The antibody Fv covered a largely helical surface of a muconolactone isomerase domain-containing protein from Alphaproteobacteria. Hydrophobic patches and a lysine lay within this footprint, with acidic side chains among and around them.

Target: MQFFALLVRNTEKFTDADFAPLLPGEAEQRRTLYAEGAVRQVWNRGDIPGSGMMFEAGSDADVRSHLATLPLVKAGMMDIAAVVPLQPYPGFGPKR

Starting Fv: VH: QVQLQESGPGLVKPSETLSLTCTVSGFSVKLPWWHWVRQAPGKGLEWLGVIFVKGRTTYNTPFTSRLTISVDTSKNQFSLKLSSVTAADTAVYYCARIDPLFNLHWGQGTLVTVSS VL: EIVLTQSPDFQSVTPKEKVTITCRASQRVHRQLHWYQQKPDQSPKLLIKHASTLESGIPSRFSGSGSGTDFTLTINSLEAEDAATYYCQQDLGVKLTFGQGTKLEIK

Predicted complex (target, then binder):
Amino acid sequence: MQFFALLVRNTEKFTDADFAPLLPGEAEQRRTLYAEGAVRQVWNRGDIPGSGMMFEAGSDADVRSHLATLPLVKAGMMDIAAVVPLQPYPGFGPKR
Amino acid sequence: QVQLQESGPGLVKPSETLSLTCTVSGFSVKLPWWHWVRQAPGKGLEWLGVIFVKGRTTYNTPFTSRLTISVDTSKNQFSLKLSSVTAADTAVYYCARIDPLFNLHWGQGTLVTVSS
Amino acid sequence: EIVLTQSPDFQSVTPKEKVTITCRASQRVHRQLHWYQQKPDQSPKLLIKHASTLESGIPSRFSGSGSGTDFTLTINSLEAEDAATYYCQQDLGVKLTFGQGTKLEIK
């Protein structure tokens, strides 16, 4: 089952200097989730500082548990704005 | 080389405050993820708490009212204070760095005895 | 709180035998489960991280398996120096927890 997770950096409480030392570890943990097949796509947000992440998981709770392993989420420096379950779009099915 | 070394009094009286310091070398204590773990004689390992970004702390639930973890960046140290101790707080205390990727550095451990 | 329950609490074992120790988490921890060895009067020593990754310098007779809630530490062909207490530990969130420990003794 696929889920879309929407994440926001807590830039009101933390500065770029606070984020910088955690970013290498954040990237490494995201790579681990990708290699394990839990995360399929990761984007930087174009609207506000944050991420969009596409998950392969069994439930909302599984997605949130995966997100809990991220250094920025653990530190309270990244907030989970939404976890949205997705279903296949049926409109691309056979035409007549 | 990264080393962590615990220091402090080996004997503390009941009802007083247990105070320990971990001296860090090879890393800056400004980095997050500094932990305290203890082990009572003949018992298992017990996680006490962690200090991370901007002095934020998270403590194991039984200790939330008695435990304080803090950082002294000028001395490159972090510390533990456990108030109102009893004989049940007698343990070997370990300091450690355990980051979210599970890069791990343990101190040697120091025995603290709580005795009248 | 995530509780880790190890089994057995104690086992008397013969050298060269295969030994298995289990750890069950009270909720899913994915691969955030690690194994330590502790010998008397020593600090804990990391054996396995992330369920199955053998730490550098650890003999290949040690292995870990499992994910989610059920995990196993295996010692293939036990050696005398493997007499120790073994702990599982999780780090899914910020709060860490340890299993109660499994003591192995040599017959």

All structures and binding outcomes here were computed, and none was measured. Numbering runs sequentially along each chain rather than following an antibody scheme.

In the starting model, heavy CDR-H2 lay over target Phe14 and Met77, with heavy Lys54 forming a salt bridge to target Asp18. CDR-H1 and CDR-H3 met the target helices bearing Leu22 and Lys74. Light CDR-L1 ran along the target from Asp62 to Thr69, and the CDR-L3 backbone hydrogen-bonded to target Lys74. Each mutant was made from, and compared with, the best design at that point, called the parent sequence.

## Mutant 1: light 92

With tryptophan in place of light Leu92, one would expect far weaker binding than from the parent sequence. This CDR-L3 leucine had rested against target Ser65, whereas the mutant could not be placed reliably on the target. The indole was probably too bulky to fit against the helix.

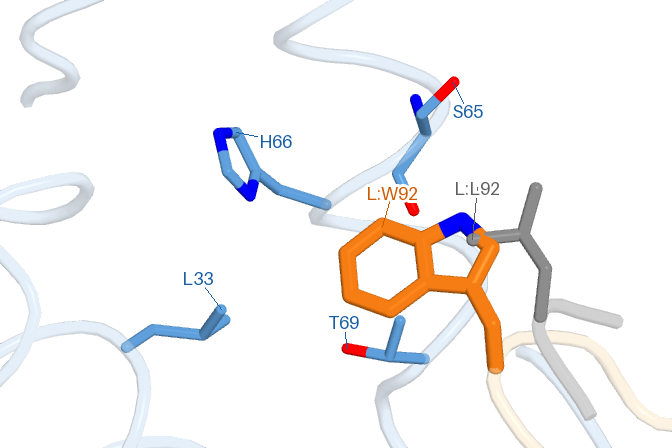
Tryptophan in place of light Leu92 near target Ser65, His66 and Thr69, with the old side chain gray, the new one orange and target residues blue. Here and below, any dashes link polar atoms that lie close in one sampled model; some don't hold up in repeat predictions, and the text doesn't count them.

## Mutant 2: heavy 56

When leucine was put in place of heavy Arg56, the predicted verdict was severe impairment. The arginine, in CDR-H2, had lain against target Phe14, and without it no dependable pose emerged. A short, branched leucine may cover an aromatic ring less well than a long side chain with a flat end.

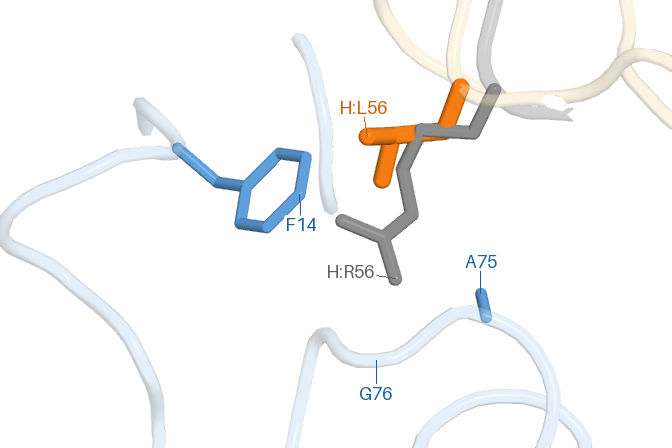
Leucine in place of heavy Arg56, with target Phe14, Ala75 and Gly76.

## Mutant 3: light 28

The sequence with tyrosine in place of light Arg28 was predicted to bind far more loosely. The arginine had formed a salt bridge from CDR-L1 to target Asp62, and the mutant's placement was uncertain. A neutral ring cannot supply that charge pairing, which plausibly explained the loss.

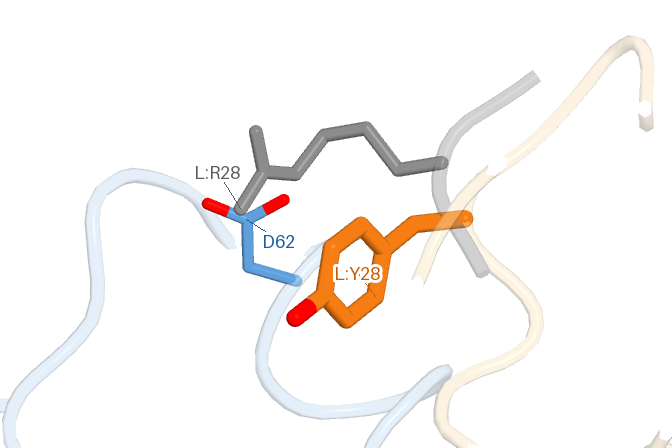
Tyrosine in place of light Arg28, with target Asp62.

## Mutant 4: light 93

Tyrosine in place of light Gly93 moved predicted binding upward. The glycine had offered a backbone hydrogen bond to target Lys74; the tyrosine instead leaned on target Ala68, and the backbone of neighbouring light Leu92 now bonded to the lysine. Covering the small alanine with a ring probably helped, although the whole pose also shifted.

The heavy chain gained contacts from Lys54, Pro100 and Leu101 to target Lys13, Ala75 and Leu22, respectively, while losing others, including that of heavy Phe52 with target Ala75. This mutant became the parent sequence.

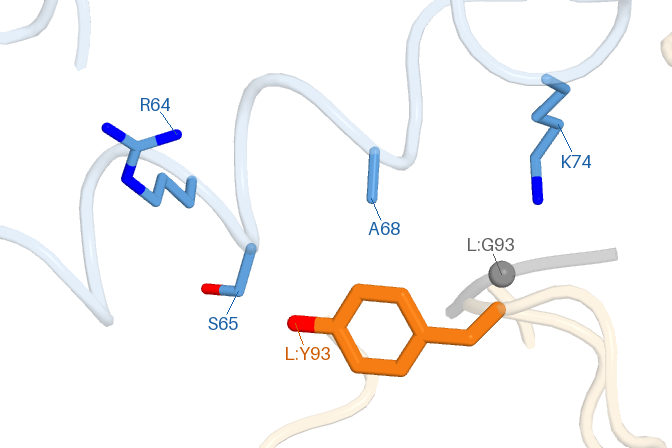
Tyrosine in place of light Gly93, with target Arg64, Ser65, Ala68 and Lys74.

## Mutant 5: heavy 100 and light 92

With isoleucine in place of both heavy Pro100 and light Leu92, one would expect much weaker binding. The CDR-H3 proline had nestled against target Pro71, Lys74 and Ala75, while the leucine touched target Ala68. The mutant had no trustworthy pose. Branching near the backbone might have disturbed either loop, but the two effects could not be separated.

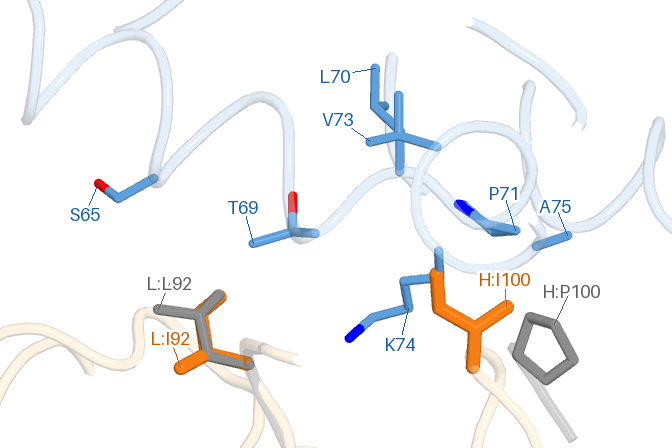
Isoleucine in place of heavy Pro100 and light Leu92, overlaid on the parent pose with target Ser65, Pro71, Lys74 and Ala75.

## Mutant 6: light 30 and 92

For tyrosine in place of both light His30 and light Leu92, the computed verdict was a large impairment. The CDR-L1 histidine had hydrogen-bonded to target Ser65 and touched His66 and Thr69, on the helix that the leucine also met. No convincing complex formed in the model, perhaps because one or both rings crowded that helix.

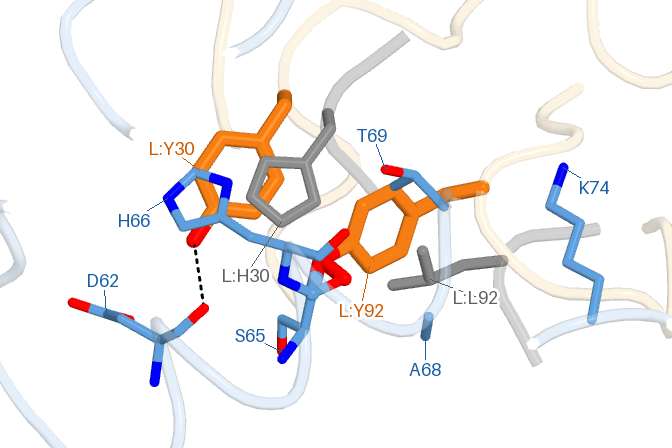
Tyrosine in place of light His30 and Leu92, with target Ser65, His66, Ala68 and Thr69.

## Mutant 7: light 93

The sequence with lysine in place of light Tyr93 bound far more loosely in the prediction. The tyrosine had covered target Ala68, whereas the lysine mutant found no settled position. I would suspect both the loss of the ring and the arrival of a positive charge near target Arg64 and Lys74.

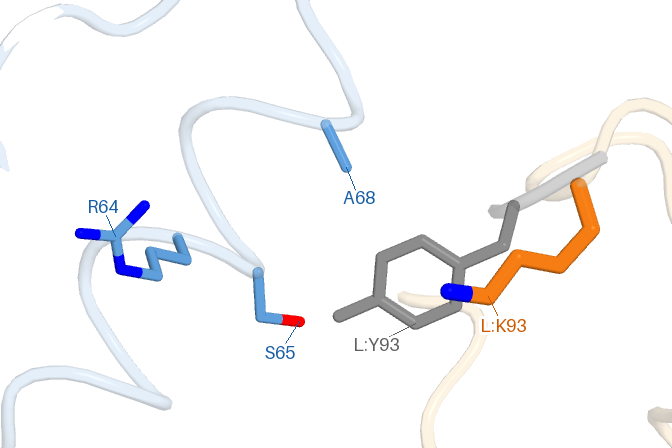
Lysine in place of light Tyr93, with target Arg64, Ser65 and Ala68.

## Mutant 8: light 28 and 31

Tyrosine in place of light Arg28, together with lysine in place of light Arg31, sent predicted binding sharply downward. The first arginine had paired with target Asp62, while the second only grazed target Glu36. The mutant's pose was unreliable. Since the tyrosine alone had been damaging earlier, little could be concluded about the lysine.

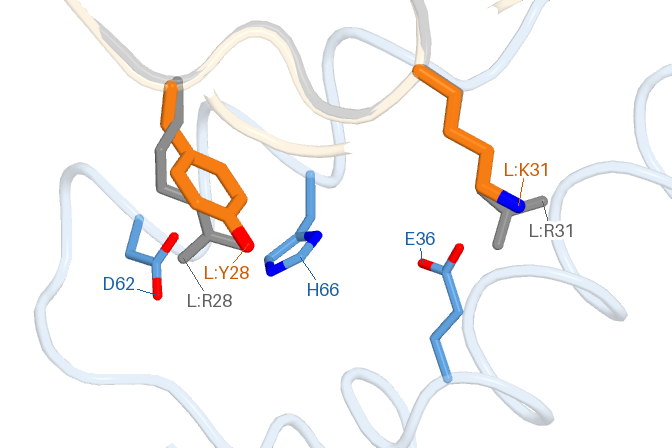
Tyrosine in place of light Arg28 and lysine in place of light Arg31, overlaid on the parent pose with target Glu36, Asp62 and His66.

## Mutant 9: light 32

One would expect weaker binding with leucine in place of light Gln32. This CDR-L1 glutamine had lain against target Thr69 and hydrogen-bonded to target Lys74. The new contacts could not be assigned with confidence, but leucine is similar in size and lacks the amide, suggesting that the polar group mattered.

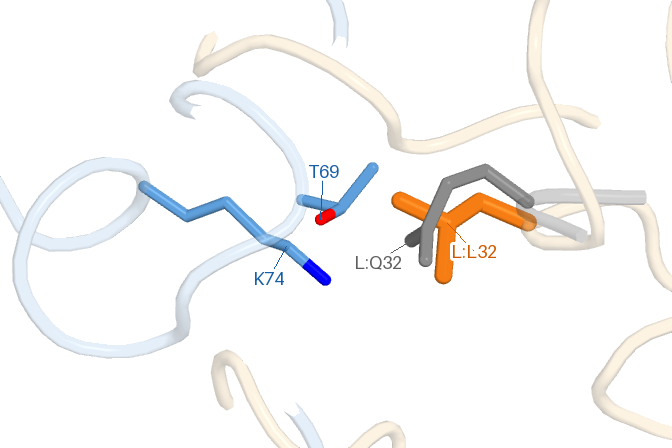
Leucine in place of light Gln32, with target Thr69 and Lys74.

## Mutant 10: heavy 100

With glutamine in place of heavy Pro100, the predicted verdict was essentially no change. The glutamine left the proline's site on target Pro71, Lys74 and Ala75 and merely brushed target Pro21 and Gly25.

As the pose shifted, heavy Leu31 reached target Pro21, and heavy Trp33 took up the contacts with target Leu22 and Pro71 that heavy Leu101 lost. Gains and losses apparently balanced, and the parent sequence kept its proline.

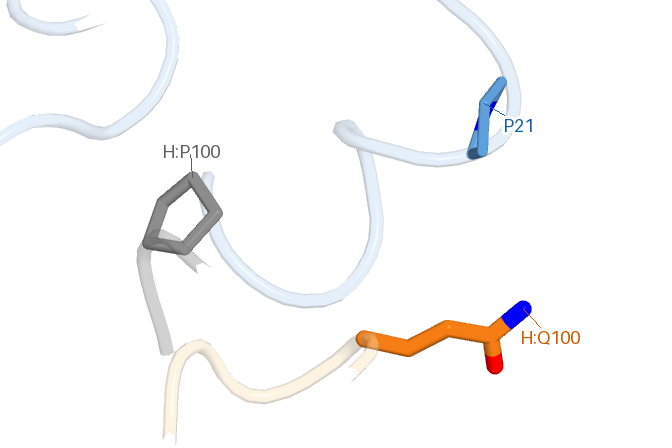
Glutamine in place of heavy Pro100 near target Pro21, with the parent binder overlaid on the new pose.

## Mutant 11: heavy 100

The sequence with tryptophan in place of heavy Pro100 was predicted to bind much more loosely. No reliable arrangement replaced the proline's fit against target Pro71, Lys74 and Ala75. A site occupied by so compact a ring may have had no room for an indole.

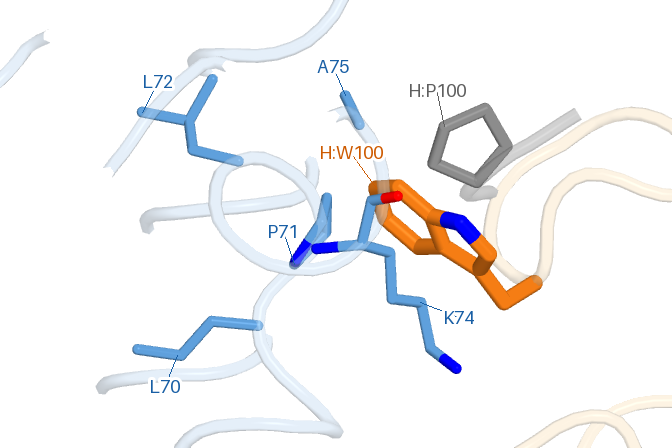
Tryptophan in place of heavy Pro100, overlaid on the parent pose with target Pro71, Lys74 and Ala75.

## Mutant 12: heavy 100

For leucine in place of heavy Pro100, the direction of computed binding was steeply downward. Leucine might seem suited to the proline's nonpolar partners, target Pro71 and Ala75, yet the mutant could not be confidently positioned. Proline's shape or its restraint of the backbone probably counted for more than hydrophobicity.

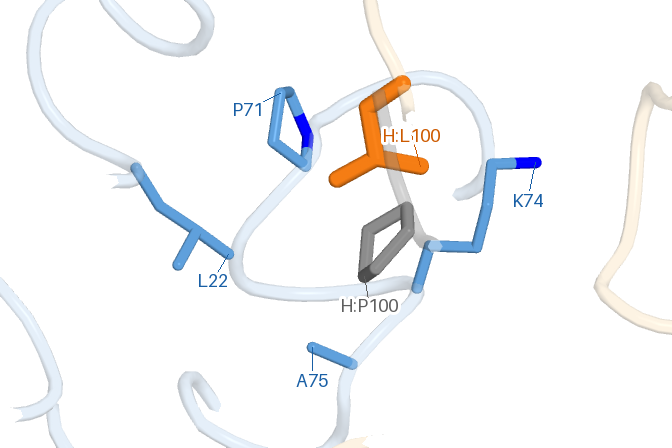
Leucine in place of heavy Pro100, with target Leu22, Pro71, Lys74 and Ala75.

## Mutant 13: light 30

With tyrosine alone in place of light His30, one would expect far weaker binding. The histidine had fitted against target Ser65, His66 and Thr69, and changing it was enough to leave the pose unresolved. The longer phenol probably could not reproduce the hydrogen bond to the serine within the same space.

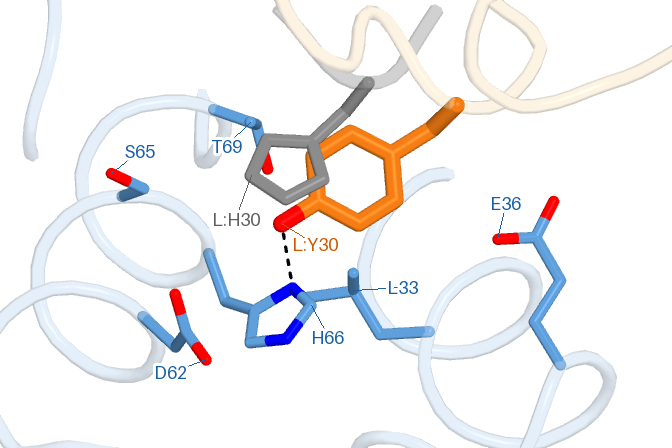
Tyrosine in place of light His30, with target Asp62, Ser65, His66 and Thr69.

## Mutant 14: light 92

When tyrosine alone stood in place of light Leu92, the predicted verdict was severe impairment. The leucine had touched target Ala68 and bonded through its backbone to target Lys74; the mutant gave no credible pose. Together with the earlier tryptophan, this suggested that large aromatics did not fit here. Either substitution in mutant 6 was thus damaging by itself.

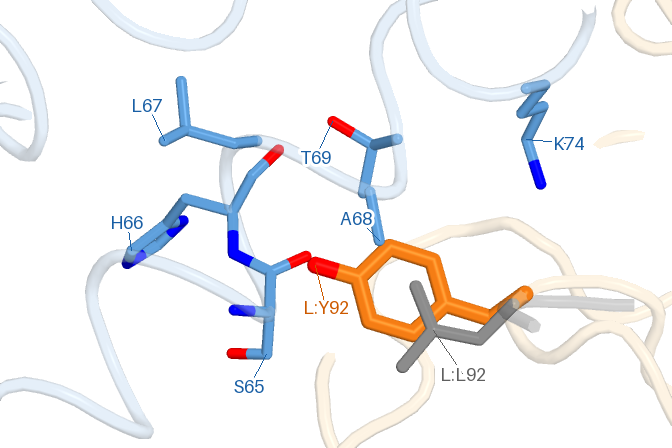
Tyrosine in place of light Leu92, overlaid on the parent pose with target Ser65, Ala68, Thr69 and Lys74.

## Mutant 15: heavy 100

The sequence with methionine in place of heavy Pro100 bound far more loosely in the model. Even this flexible side chain yielded no dependable substitute for the proline's packing around target Pro71. Size alone could not be the reason, since glutamine had been tolerated in a shifted pose, and the contacts did not explain why methionine differed.

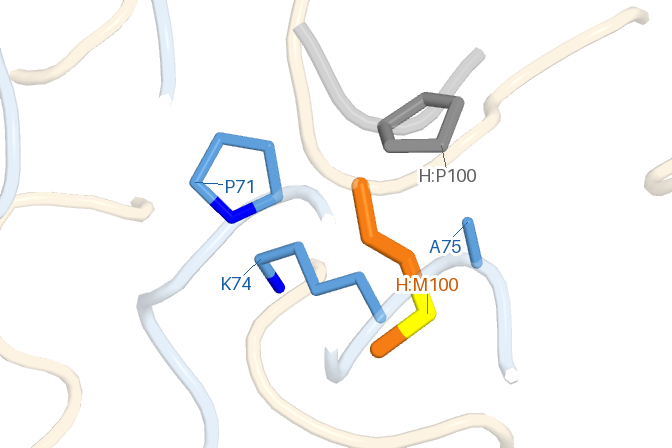
Methionine in place of heavy Pro100, overlaid on the parent pose with target Pro71, Lys74 and Ala75.

## Mutant 16: heavy 52 and light 92

Leucine in place of heavy Phe52, with valine in place of light Leu92, sent predicted binding sharply upward. The CDR-H2 phenylalanine had made no consistent contact, and its replacement lightly touched target Lys74 and Ala75. The valine kept the backbone hydrogen bond to target Lys74 and rested on Ser65 rather than Ala68.

The pose shifted, bringing heavy Leu31, Pro32 and Trp33 against target Pro21, Leu22 and Lys74, respectively, while the heavy-chain contacts gained in mutant 4 were lost. Smaller side chains may have let the Fv seat better, though neither substitution was tested alone. Both entered the parent sequence.

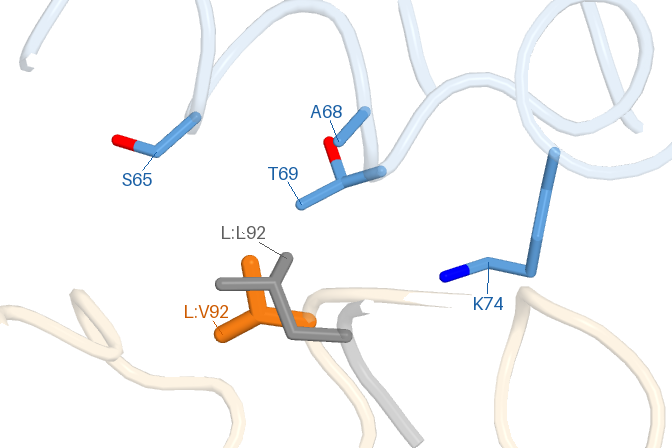
Valine in place of light Leu92, with target Ser65, Ala68, Thr69 and Lys74.

## Mutant 17: heavy 56

One would expect tighter binding with tyrosine in place of heavy Arg56. The arginine had lain against target Phe14 and, in this parent, hydrogen-bonded to the backbone of target Ala75. Tyrosine kept only the contact with the phenylalanine, so aromatic packing presumably outweighed the lost bond. Arginine and tyrosine both offer a flat face, which the leucine tried earlier lacked. The tyrosine was carried forward.

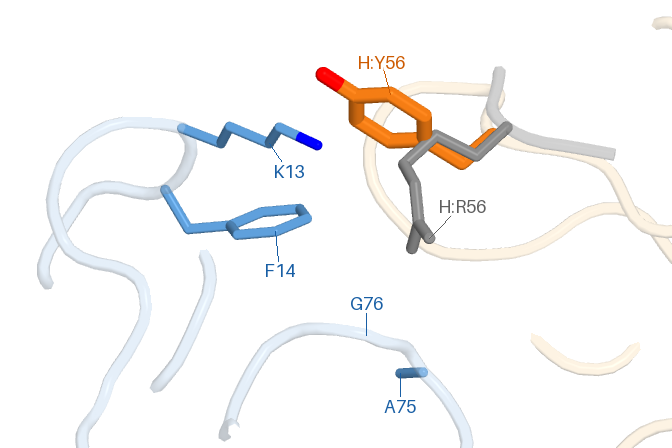
Tyrosine in place of heavy Arg56, with target Lys13, Phe14, Ala75 and Gly76.

## Mutant 18: heavy 53 and light 28

With isoleucine in place of heavy Val53 and serine in place of light Arg28, the computed verdict was a large impairment. The CDR-H2 valine had sat among target Phe14, Asp18, Leu22 and Met77, and the arginine had paired with target Asp62. The mutant's placement was doubtful. Crowding by the extra carbon, loss of the salt bridge, or both could have been responsible.

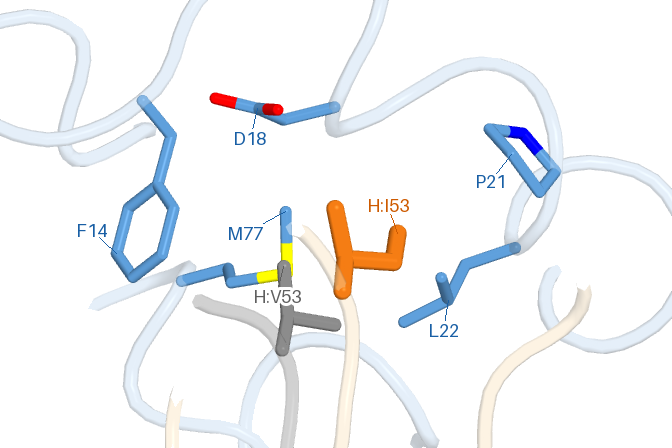
Isoleucine in place of heavy Val53, with target Phe14, Asp18, Leu22 and Met77.

## The resulting design

Mutant 17 was the best design overall, with far better predicted binding than the start. It carried leucine in place of heavy Phe52, tyrosine in place of heavy Arg56, valine in place of light Leu92 and tyrosine in place of light Gly93, and its interface was modelled with confidence.

Final Fv: VH: QVQLQESGPGLVKPSETLSLTCTVSGFSVKLPWWHWVRQAPGKGLEWLGVILVKGYTTYNTPFTSRLTISVDTSKNQFSLKLSSVTAADTAVYYCARIDPLFNLHWGQGTLVTVSS VL: EIVLTQSPDFQSVTPKEKVTITCRASQRVHRQLHWYQQKPDQSPKLLIKHASTLESGIPSRFSGSGSGTDFTLTINSLEAEDAATYYCQQDVYVKLTFGQGTKLEIK

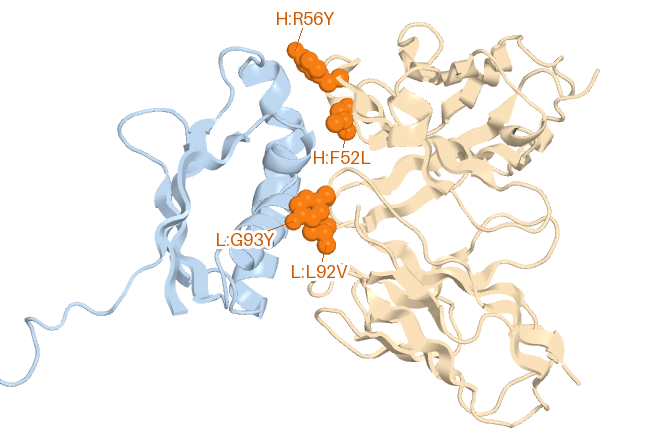
The whole final complex, with the target pale blue, the binder pale orange and the side chains that differ from the start as orange spheres.

On the heavy chain, the predictions favored tyrosine at 56 against target Phe14 and compact proline at 100 against target Pro71 and Lys74, with glutamine about as good there. Heavy Trp33, Val53 and Leu101 supplied further packing and heavy Lys54 paired with target Asp18, although none of these was varied alone.

On the light chain, they favored arginine at 28 opposite target Asp62, histidine at 30 bonding to target Ser65, polar glutamine at 32 beside target Thr69, and tyrosine at 93 over target Ala68. A small valine at light 92 was favored in combination with leucine at heavy 52, with the backbone of light 91 to 93 hydrogen-bonding to target Lys74.

The predictions argued against large aromatics at light 92, tyrosine at light 30, leucine at light 32 or heavy 56, lysine at light 93, larger hydrophobic side chains at heavy 100, and giving up the positive charge at light 28.